Target, an acyl carrier protein from an unclassified Pseudomonas: MDILSVELEIDRQVICVLAATLFVGRRQVEVESRLVEDLYMDSISMVEVVMALNEMFGIELSESGVEEWKTVKDICILVREMSLMR

Starting nanobody, numbered sequentially rather than by an antibody scheme: QVQLVESGGGSVQAGGSLRLSCAASGSTSSIKAFGWFRQAPGKEREGVAALNKVTDSTYYANSVKGRFTVSLDNAKNTVYLQMNSLKPEDTALYYCAAAKRLNVDFLEPENYDYWGQGTQVTVSA

The starting model placed the nanobody against a mostly helical surface. CDR2 met the target's Glu9, Arg12, Gln13, Cys16 and Arg26. CDR3 ran from the target's Val6 and Ile10 across to Met56, Phe57, Gly58 and Arg86, while Lys32 in CDR1 formed a salt bridge with the target's Glu55. All structures and effects on binding here were computed, not measured.

Each step made swaps in the binder and was compared with the baseline, the best design up to that point.

## Step 1: positions 59 and 101

The first swaps were tyrosine 59 to tryptophan in CDR2 and arginine 101 to proline in CDR3. The tyrosine had packed against the target's Glu9 and hydrogen-bonded to it, while the arginine lay on Gly58. The pair was predicted to diminish binding, and no reliable pose emerged. Tryptophan's bulk or proline's backbone constraint could have been responsible.

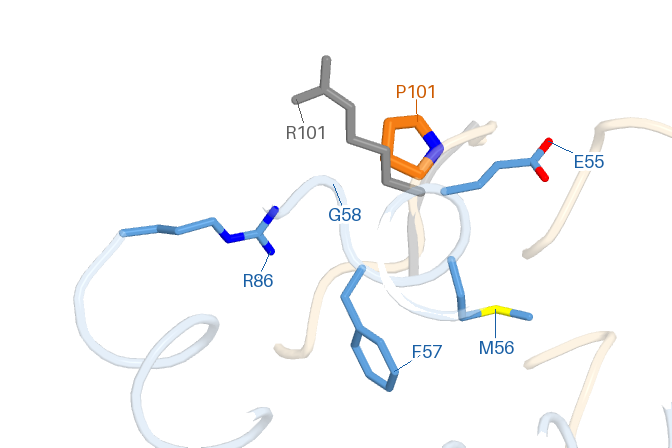
Arginine 101 to proline, with the old side chain gray, the new one orange and the target's Glu55, Met56, Phe57, Gly58 and Arg86 blue. Here and below, any dashes link polar atoms that lie close in one sampled model; the text counts only contacts that most of the models share.

## Step 2: positions 104 and 105

In CDR3, valine 104 to isoleucine was paired with aspartate 105 to glutamine. The valine had rested on the target's Val6 and Ile10, and the aspartate had no lasting contact. Predicted affinity fell. The placement was uncertain, so no contacts explained the cost of these modest changes.

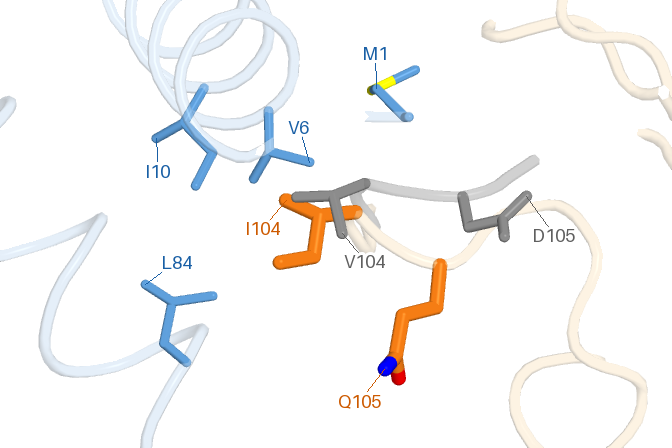
Valine 104 to isoleucine and aspartate 105 to glutamine, with the target's Met1, Val6, Ile10 and Leu84.

## Step 3: positions 101 and 102

This step changed arginine 101 to valine and leucine 102 to valine. Beside the arginine's contact with target Gly58, the leucine had nestled against target Gln13, Met56 and Phe57, its backbone hydrogen-bonding to Arg86 and the Met56 backbone. The calculation disfavored the variant and left its pose unsettled. Valine may have been too short to fill the leucine's place.

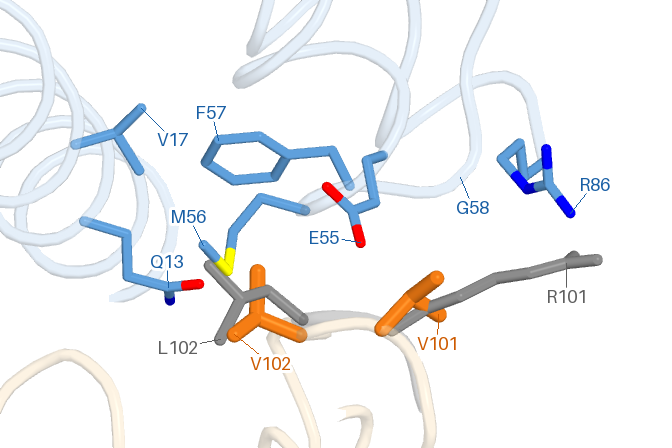
Arginine 101 to valine and leucine 102 to valine, with the target's Gln13, Met56, Phe57 and Gly58.

## Step 4: positions 59 and 102

Tyrosine 59 to arginine altered a partner of the target's Glu9, and leucine 102 to isoleucine altered the contact with its Gln13, Met56 and Phe57. Together they were expected to reduce affinity sharply. No dependable pose supported a salt bridge from the arginine. Isoleucine branches closer to the backbone than leucine and might have fitted poorly.

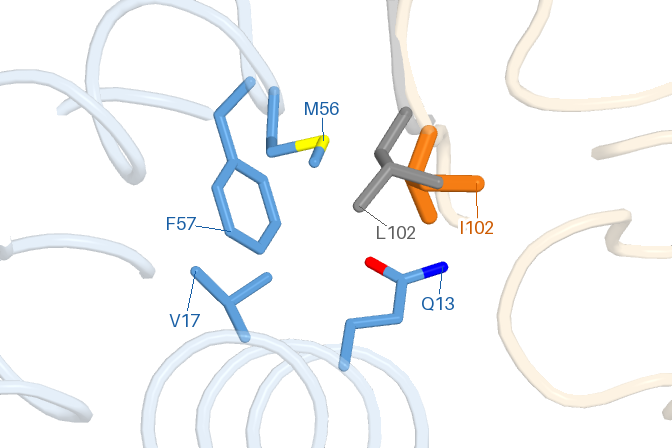
Leucine 102 to isoleucine, laid onto the earlier design's pose, with the target's Gln13, Val17, Met56 and Phe57.

## Step 5: positions 99 and 103

Next came alanine 99 to lysine and asparagine 103 to arginine, both in CDR3. The alanine had no regular partner, whereas the asparagine hydrogen-bonded to the target's Arg86 and, through backbone, to Gln13. Predicted affinity dropped, and the binder could not be placed reliably. Added positive charge near the target's Arg86 was a plausible liability.

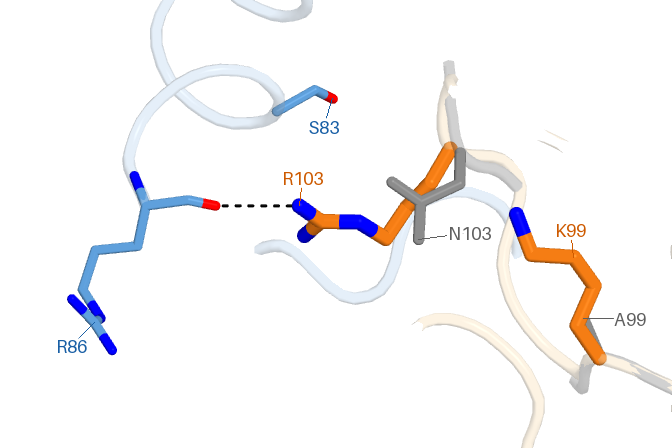
Alanine 99 to lysine and asparagine 103 to arginine, with the target's Ser83 and Arg86.

## Step 6: positions 59 and 104

Tyrosine 59 to glutamine accompanied valine 104 to methionine, replacing residues that had touched the target's Glu9 and its Val6 and Ile10, respectively. Predicted affinity was essentially unchanged, and the baseline stayed.

Gln59 found no steady partner, while Met104 reached the target's Ile10, Arg80 and Leu84. The binder's Phe106 left target Glu9, but new hydrogen bonds joined binder Ser57 to Glu9 and binder Asn52 to target Gln13. These gains may have offset the losses, suggesting that Tyr59 was replaceable in some settings.

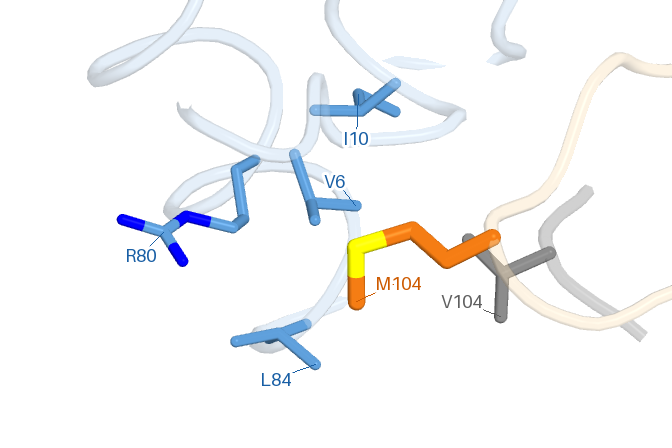
Valine 104 to methionine, with the target's Val6, Ile10, Arg80 and Leu84.

## Step 7: positions 52 and 59

Asparagine 52 to aspartate and tyrosine 59 to phenylalanine changed CDR2 residues that had both hydrogen-bonded to the target's Glu9. The calculation strongly disfavored the result and gave no trustworthy pose. Neither new side chain would normally donate a hydrogen bond, and the aspartate probably brought a repelling charge toward the glutamate.

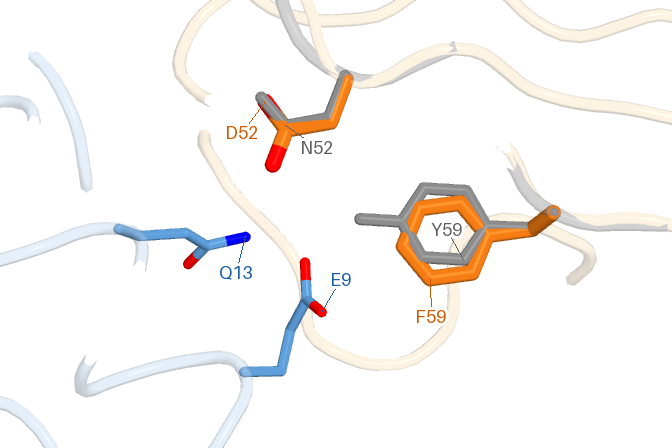
Asparagine 52 to aspartate and tyrosine 59 to phenylalanine, laid onto the earlier design's pose, with the target's Glu9 and Gln13.

## Step 8: positions 59 and 106

Tyrosine 59 to valine was tried with phenylalanine 106 to tyrosine in CDR3. Both original rings had leaned on the target's Glu9. The swaps were expected to reduce affinity, and the arrangement became uncertain. Valine may have removed the tyrosine's packing and hydrogen bond without compensation, though the two swaps could not be judged separately.

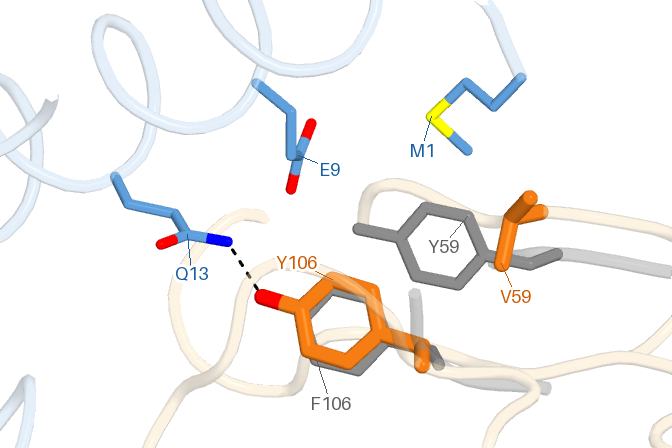
Tyrosine 59 to valine and phenylalanine 106 to tyrosine, with the target's Met1, Glu9 and Gln13.

## Step 9: positions 59 and 106

The same rings against target Glu9 were changed again, with tyrosine 59 to phenylalanine and phenylalanine 106 to isoleucine. Predicted affinity fell steeply, with no credible pose. Losing a hydroxyl at one position and a flat ring at the other may have left that glutamate poorly supported.

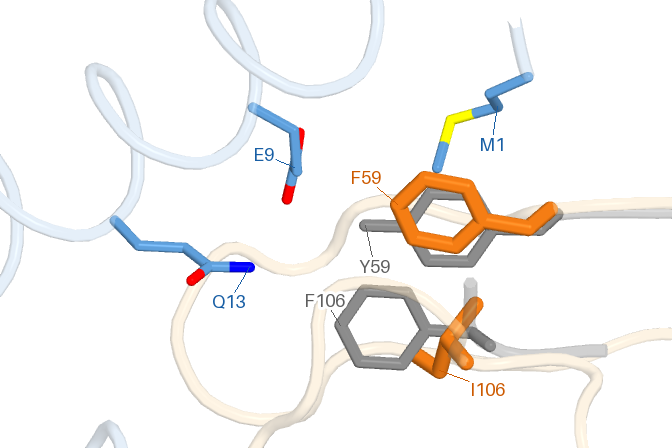
Tyrosine 59 to phenylalanine and phenylalanine 106 to isoleucine, with the target's Met1, Glu9 and Gln13.

## Step 10: positions 102 and 105

Leucine 102 to glutamine was combined with aspartate 105 to glutamate. Only the leucine had held steady contacts, including the target's Met56 and Phe57. This pair was predicted to diminish binding greatly. The pose was unresolved, but a polar amide seemed a poor substitute for leucine against those hydrophobic side chains.

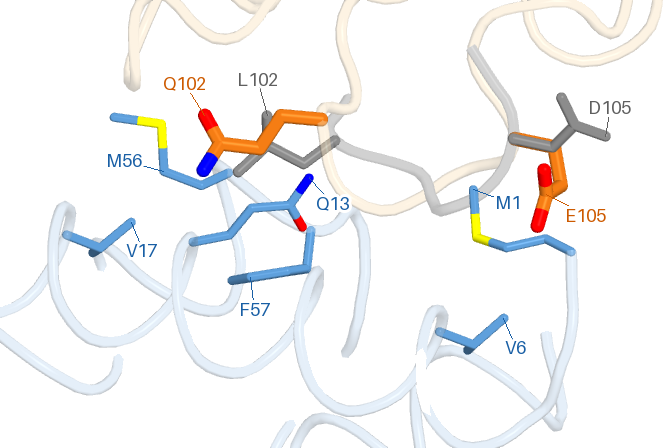
Leucine 102 to glutamine and aspartate 105 to glutamate, laid onto the earlier design's pose, with the target's Val6, Gln13, Met56 and Phe57.

## Step 11: positions 56 and 101

Aspartate 56 to serine in CDR2 came with arginine 101 to tyrosine. The aspartate had formed a salt bridge with the target's Arg26, and the arginine had touched its Gly58. Predicted affinity rose substantially, and both swaps entered the baseline.

Tyr101 covered the target's Phe57 as well as Gly58. Ser56 had no lasting contact, and binder Asn103 lost its hydrogen bond to target Arg86. Aromatic packing may have outweighed those polar losses, since a ring can lie close over a glycine, but the serine's contribution was not isolated.

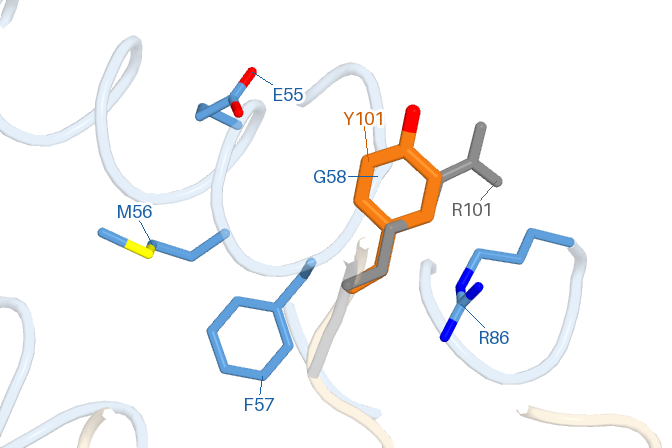
Arginine 101 to tyrosine, with the target's Glu55, Met56, Phe57, Gly58 and Arg86.

## Step 12: positions 102 and 104

The swaps were leucine 102 to isoleucine and valine 104 to isoleucine. The leucine had sat against target Gln13, Met56 and Phe57, and the valine against target Val6 and Ile10. The variant was heavily disfavored by the calculation and lacked a settled pose. Both isoleucines had appeared in earlier setbacks, suggesting that shape mattered as well as hydrophobicity.

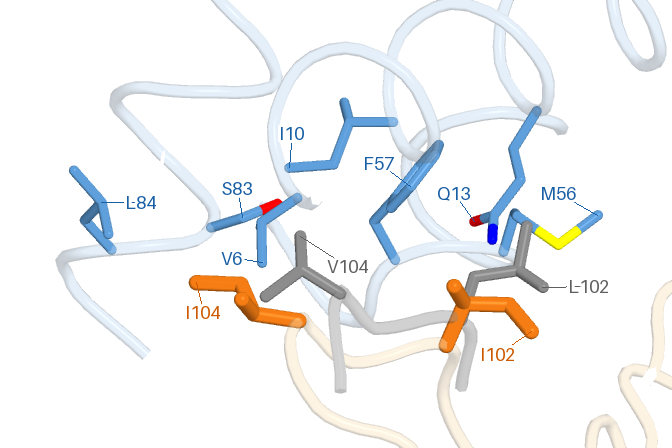
Leucine 102 to isoleucine and valine 104 to isoleucine, with the target's Val6, Ile10, Met56 and Phe57.

## Step 13: positions 54 and 101

Valine 54 to proline in CDR2 was joined by tyrosine 101 to arginine. The valine had made a backbone hydrogen bond to target Arg26, and the tyrosine had covered target Phe57 and Gly58. A large fall in predicted affinity followed, leaving the placement in doubt. Restoring arginine presumably gave up the ring's packing, and proline may have distorted CDR2.

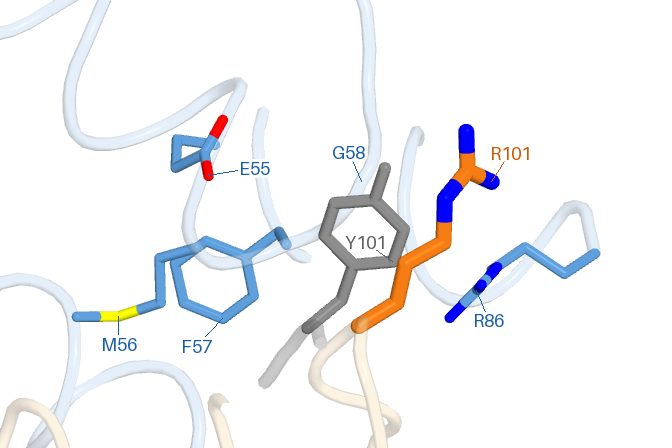
Tyrosine 101 to arginine, with the target's Glu55, Met56, Phe57, Gly58 and Arg86.

## Step 14: positions 101 and 102

Tyrosine 101 to glutamine and leucine 102 to histidine replaced neighbors that together covered the target's Met56, Phe57 and Gly58. They were expected to reduce affinity markedly, and no convincing pose was found. More polar side chains probably matched this hydrophobic patch less well.

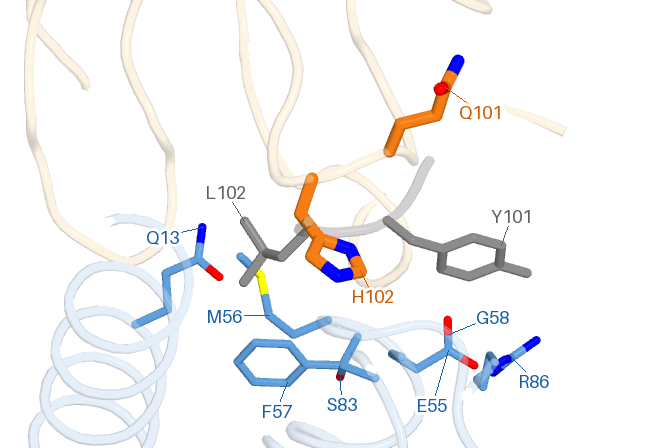
Tyrosine 101 to glutamine and leucine 102 to histidine, with the target's Gln13, Met56, Phe57 and Gly58.

## Step 15: positions 55 and 100

This step made threonine 55 to arginine in CDR2 and lysine 100 to arginine in CDR3. The threonine had fitted against the target's Arg12, Gln13 and Cys16, while the lysine only grazed its Glu55 and Met56. Predicted affinity dropped sharply. Although the pose was unreliable, a long cation at 55 could have crowded the helix and repelled the target's Arg12.

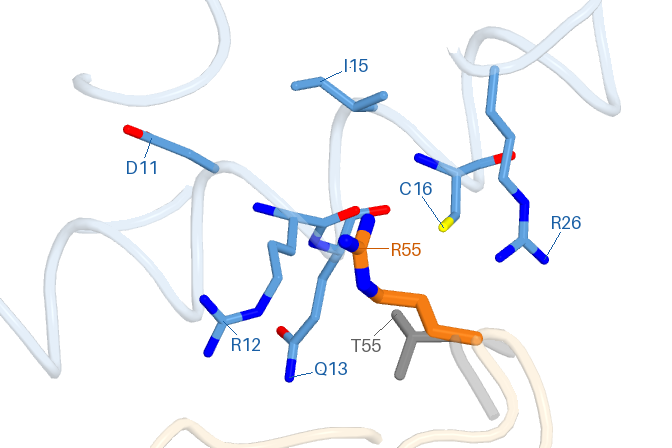
Threonine 55 to arginine, laid onto the earlier design's pose, with the target's Arg12, Gln13, Cys16 and Arg26.

## Step 16: positions 101 and 106

Tyrosine 101 to phenylalanine was paired with phenylalanine 106 to tyrosine. The first ring had lain on target Phe57 and Gly58, the second on target Glu9. The exchange was predicted to boost binding, and both swaps were carried forward.

Phe101 kept the same partners without a hydroxyl. Tyr106 retained Glu9 and added packing and a hydrogen bond to target Gln13, which also gained a hydrogen bond from binder Asn52. This polar network plausibly helped. Tyr106 had been part of the disfavored step 8, so its value may have depended on the accompanying residues.

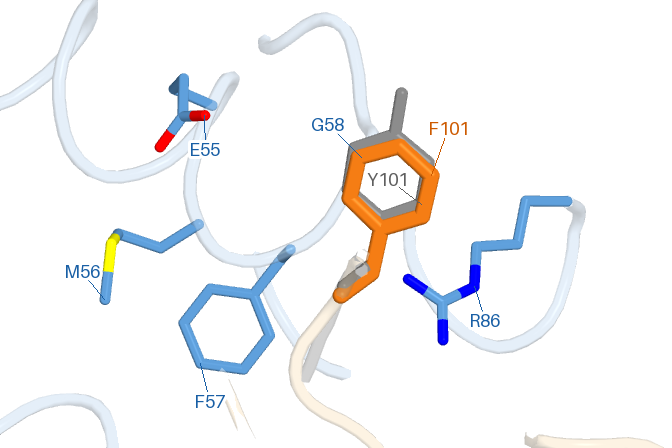
Tyrosine 101 to phenylalanine, with the target's Glu55, Met56, Phe57, Gly58 and Arg86.

## Step 17: positions 54 and 106

Valine 54 to phenylalanine went with tyrosine 106 to phenylalanine. In this baseline the valine touched target Met56, while the tyrosine packed against target Glu9 and Gln13 and hydrogen-bonded to the latter. The calculation disfavored the pair.

Phe54 spread over the target's Cys16, Val17 and Met56, and binder Val104 reached target Leu84, but Phe106 kept only its packing on Gln13. Binder Lys32 lost its salt bridge to target Glu55, and binder Thr55 left target Arg12. The added hydrophobic contact apparently did not repay these losses.

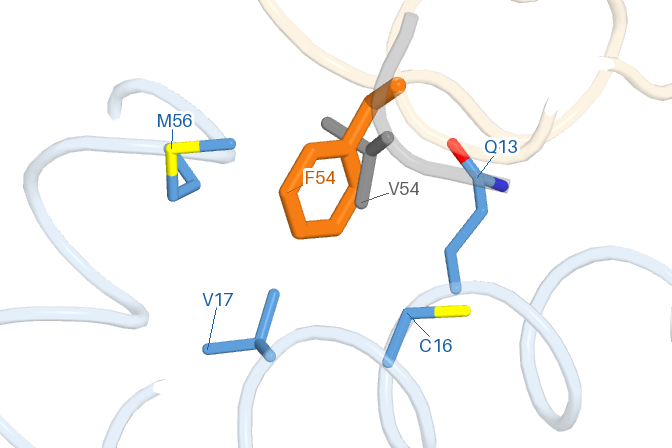
Valine 54 to phenylalanine, with the target's Gln13, Cys16, Val17 and Met56.

## Step 18: positions 59 and 103

Tyrosine 59 to arginine was combined with asparagine 103 to alanine. The tyrosine had engaged target Glu9, and the asparagine had a backbone hydrogen bond to target Gln13. The swaps were predicted to diminish binding severely, with no reliable pose to explain why. As in step 4, a positive residue at 59 did not guarantee a gain beside the glutamate.

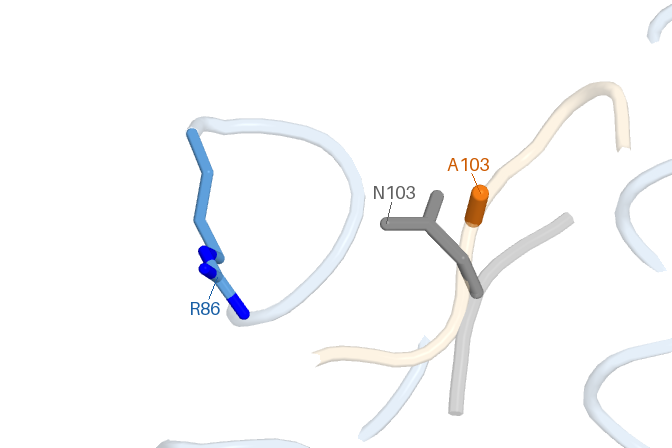
Asparagine 103 to alanine, with the target's Arg86.

## The design and its target

The best design came from step 16: QVQLVESGGGSVQAGGSLRLSCAASGSTSSIKAFGWFRQAPGKEREGVAALNKVTSSTYYANSVKGRFTVSLDNAKNTVYLQMNSLKPEDTALYYCAAAKFLNVDYLEPENYDYWGQGTQVTVSA

It differed from the start by aspartate 56 to serine, arginine 101 to phenylalanine and phenylalanine 106 to tyrosine. The calculation favored it over the start by a wide margin, although its modelled interface was only moderately confident.

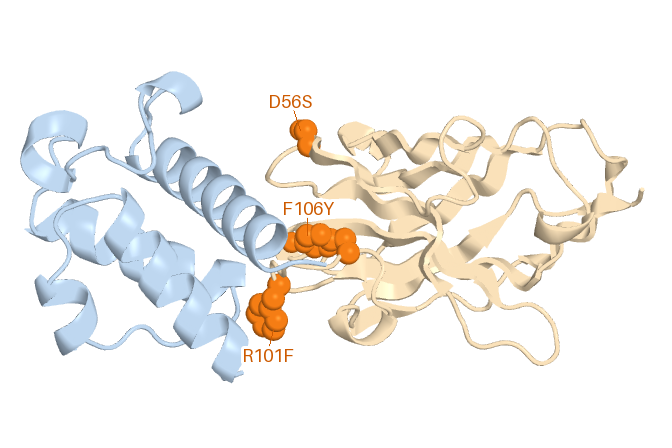
The whole final complex, with the target pale blue, the binder pale orange and side chains that differ from the start as orange spheres.

Because swaps always came in pairs, preferences at single positions remained inferences. Against the target's Met56, Phe57 and Gly58, the predictions favored an aromatic ring at binder position 101 beside Leu102. Every variant replacing that leucine was disfavored, even with valine or isoleucine. The binder's Val104 suited target Val6 and Ile10, and methionine was tolerated there in one pairing.

Around the target's Glu9 and Gln13, the predictions favored neutral hydrogen-bonding residues: binder Asn52, Tyr59 and Tyr106, with Asn103 supplying a backbone bond. Compact Val54 and Thr55 sat against target Met56 and the Arg12 to Cys16 stretch, and binder Lys32 kept its salt bridge to target Glu55. The bridge to target Arg26 appeared dispensable.

The predictions argued against polar side chains facing the hydrophobic patch, an acid at 52, arginine at 55, 59 or 103, proline at 54 or 101, and extra bulk gained at the cost of the surrounding polar contacts.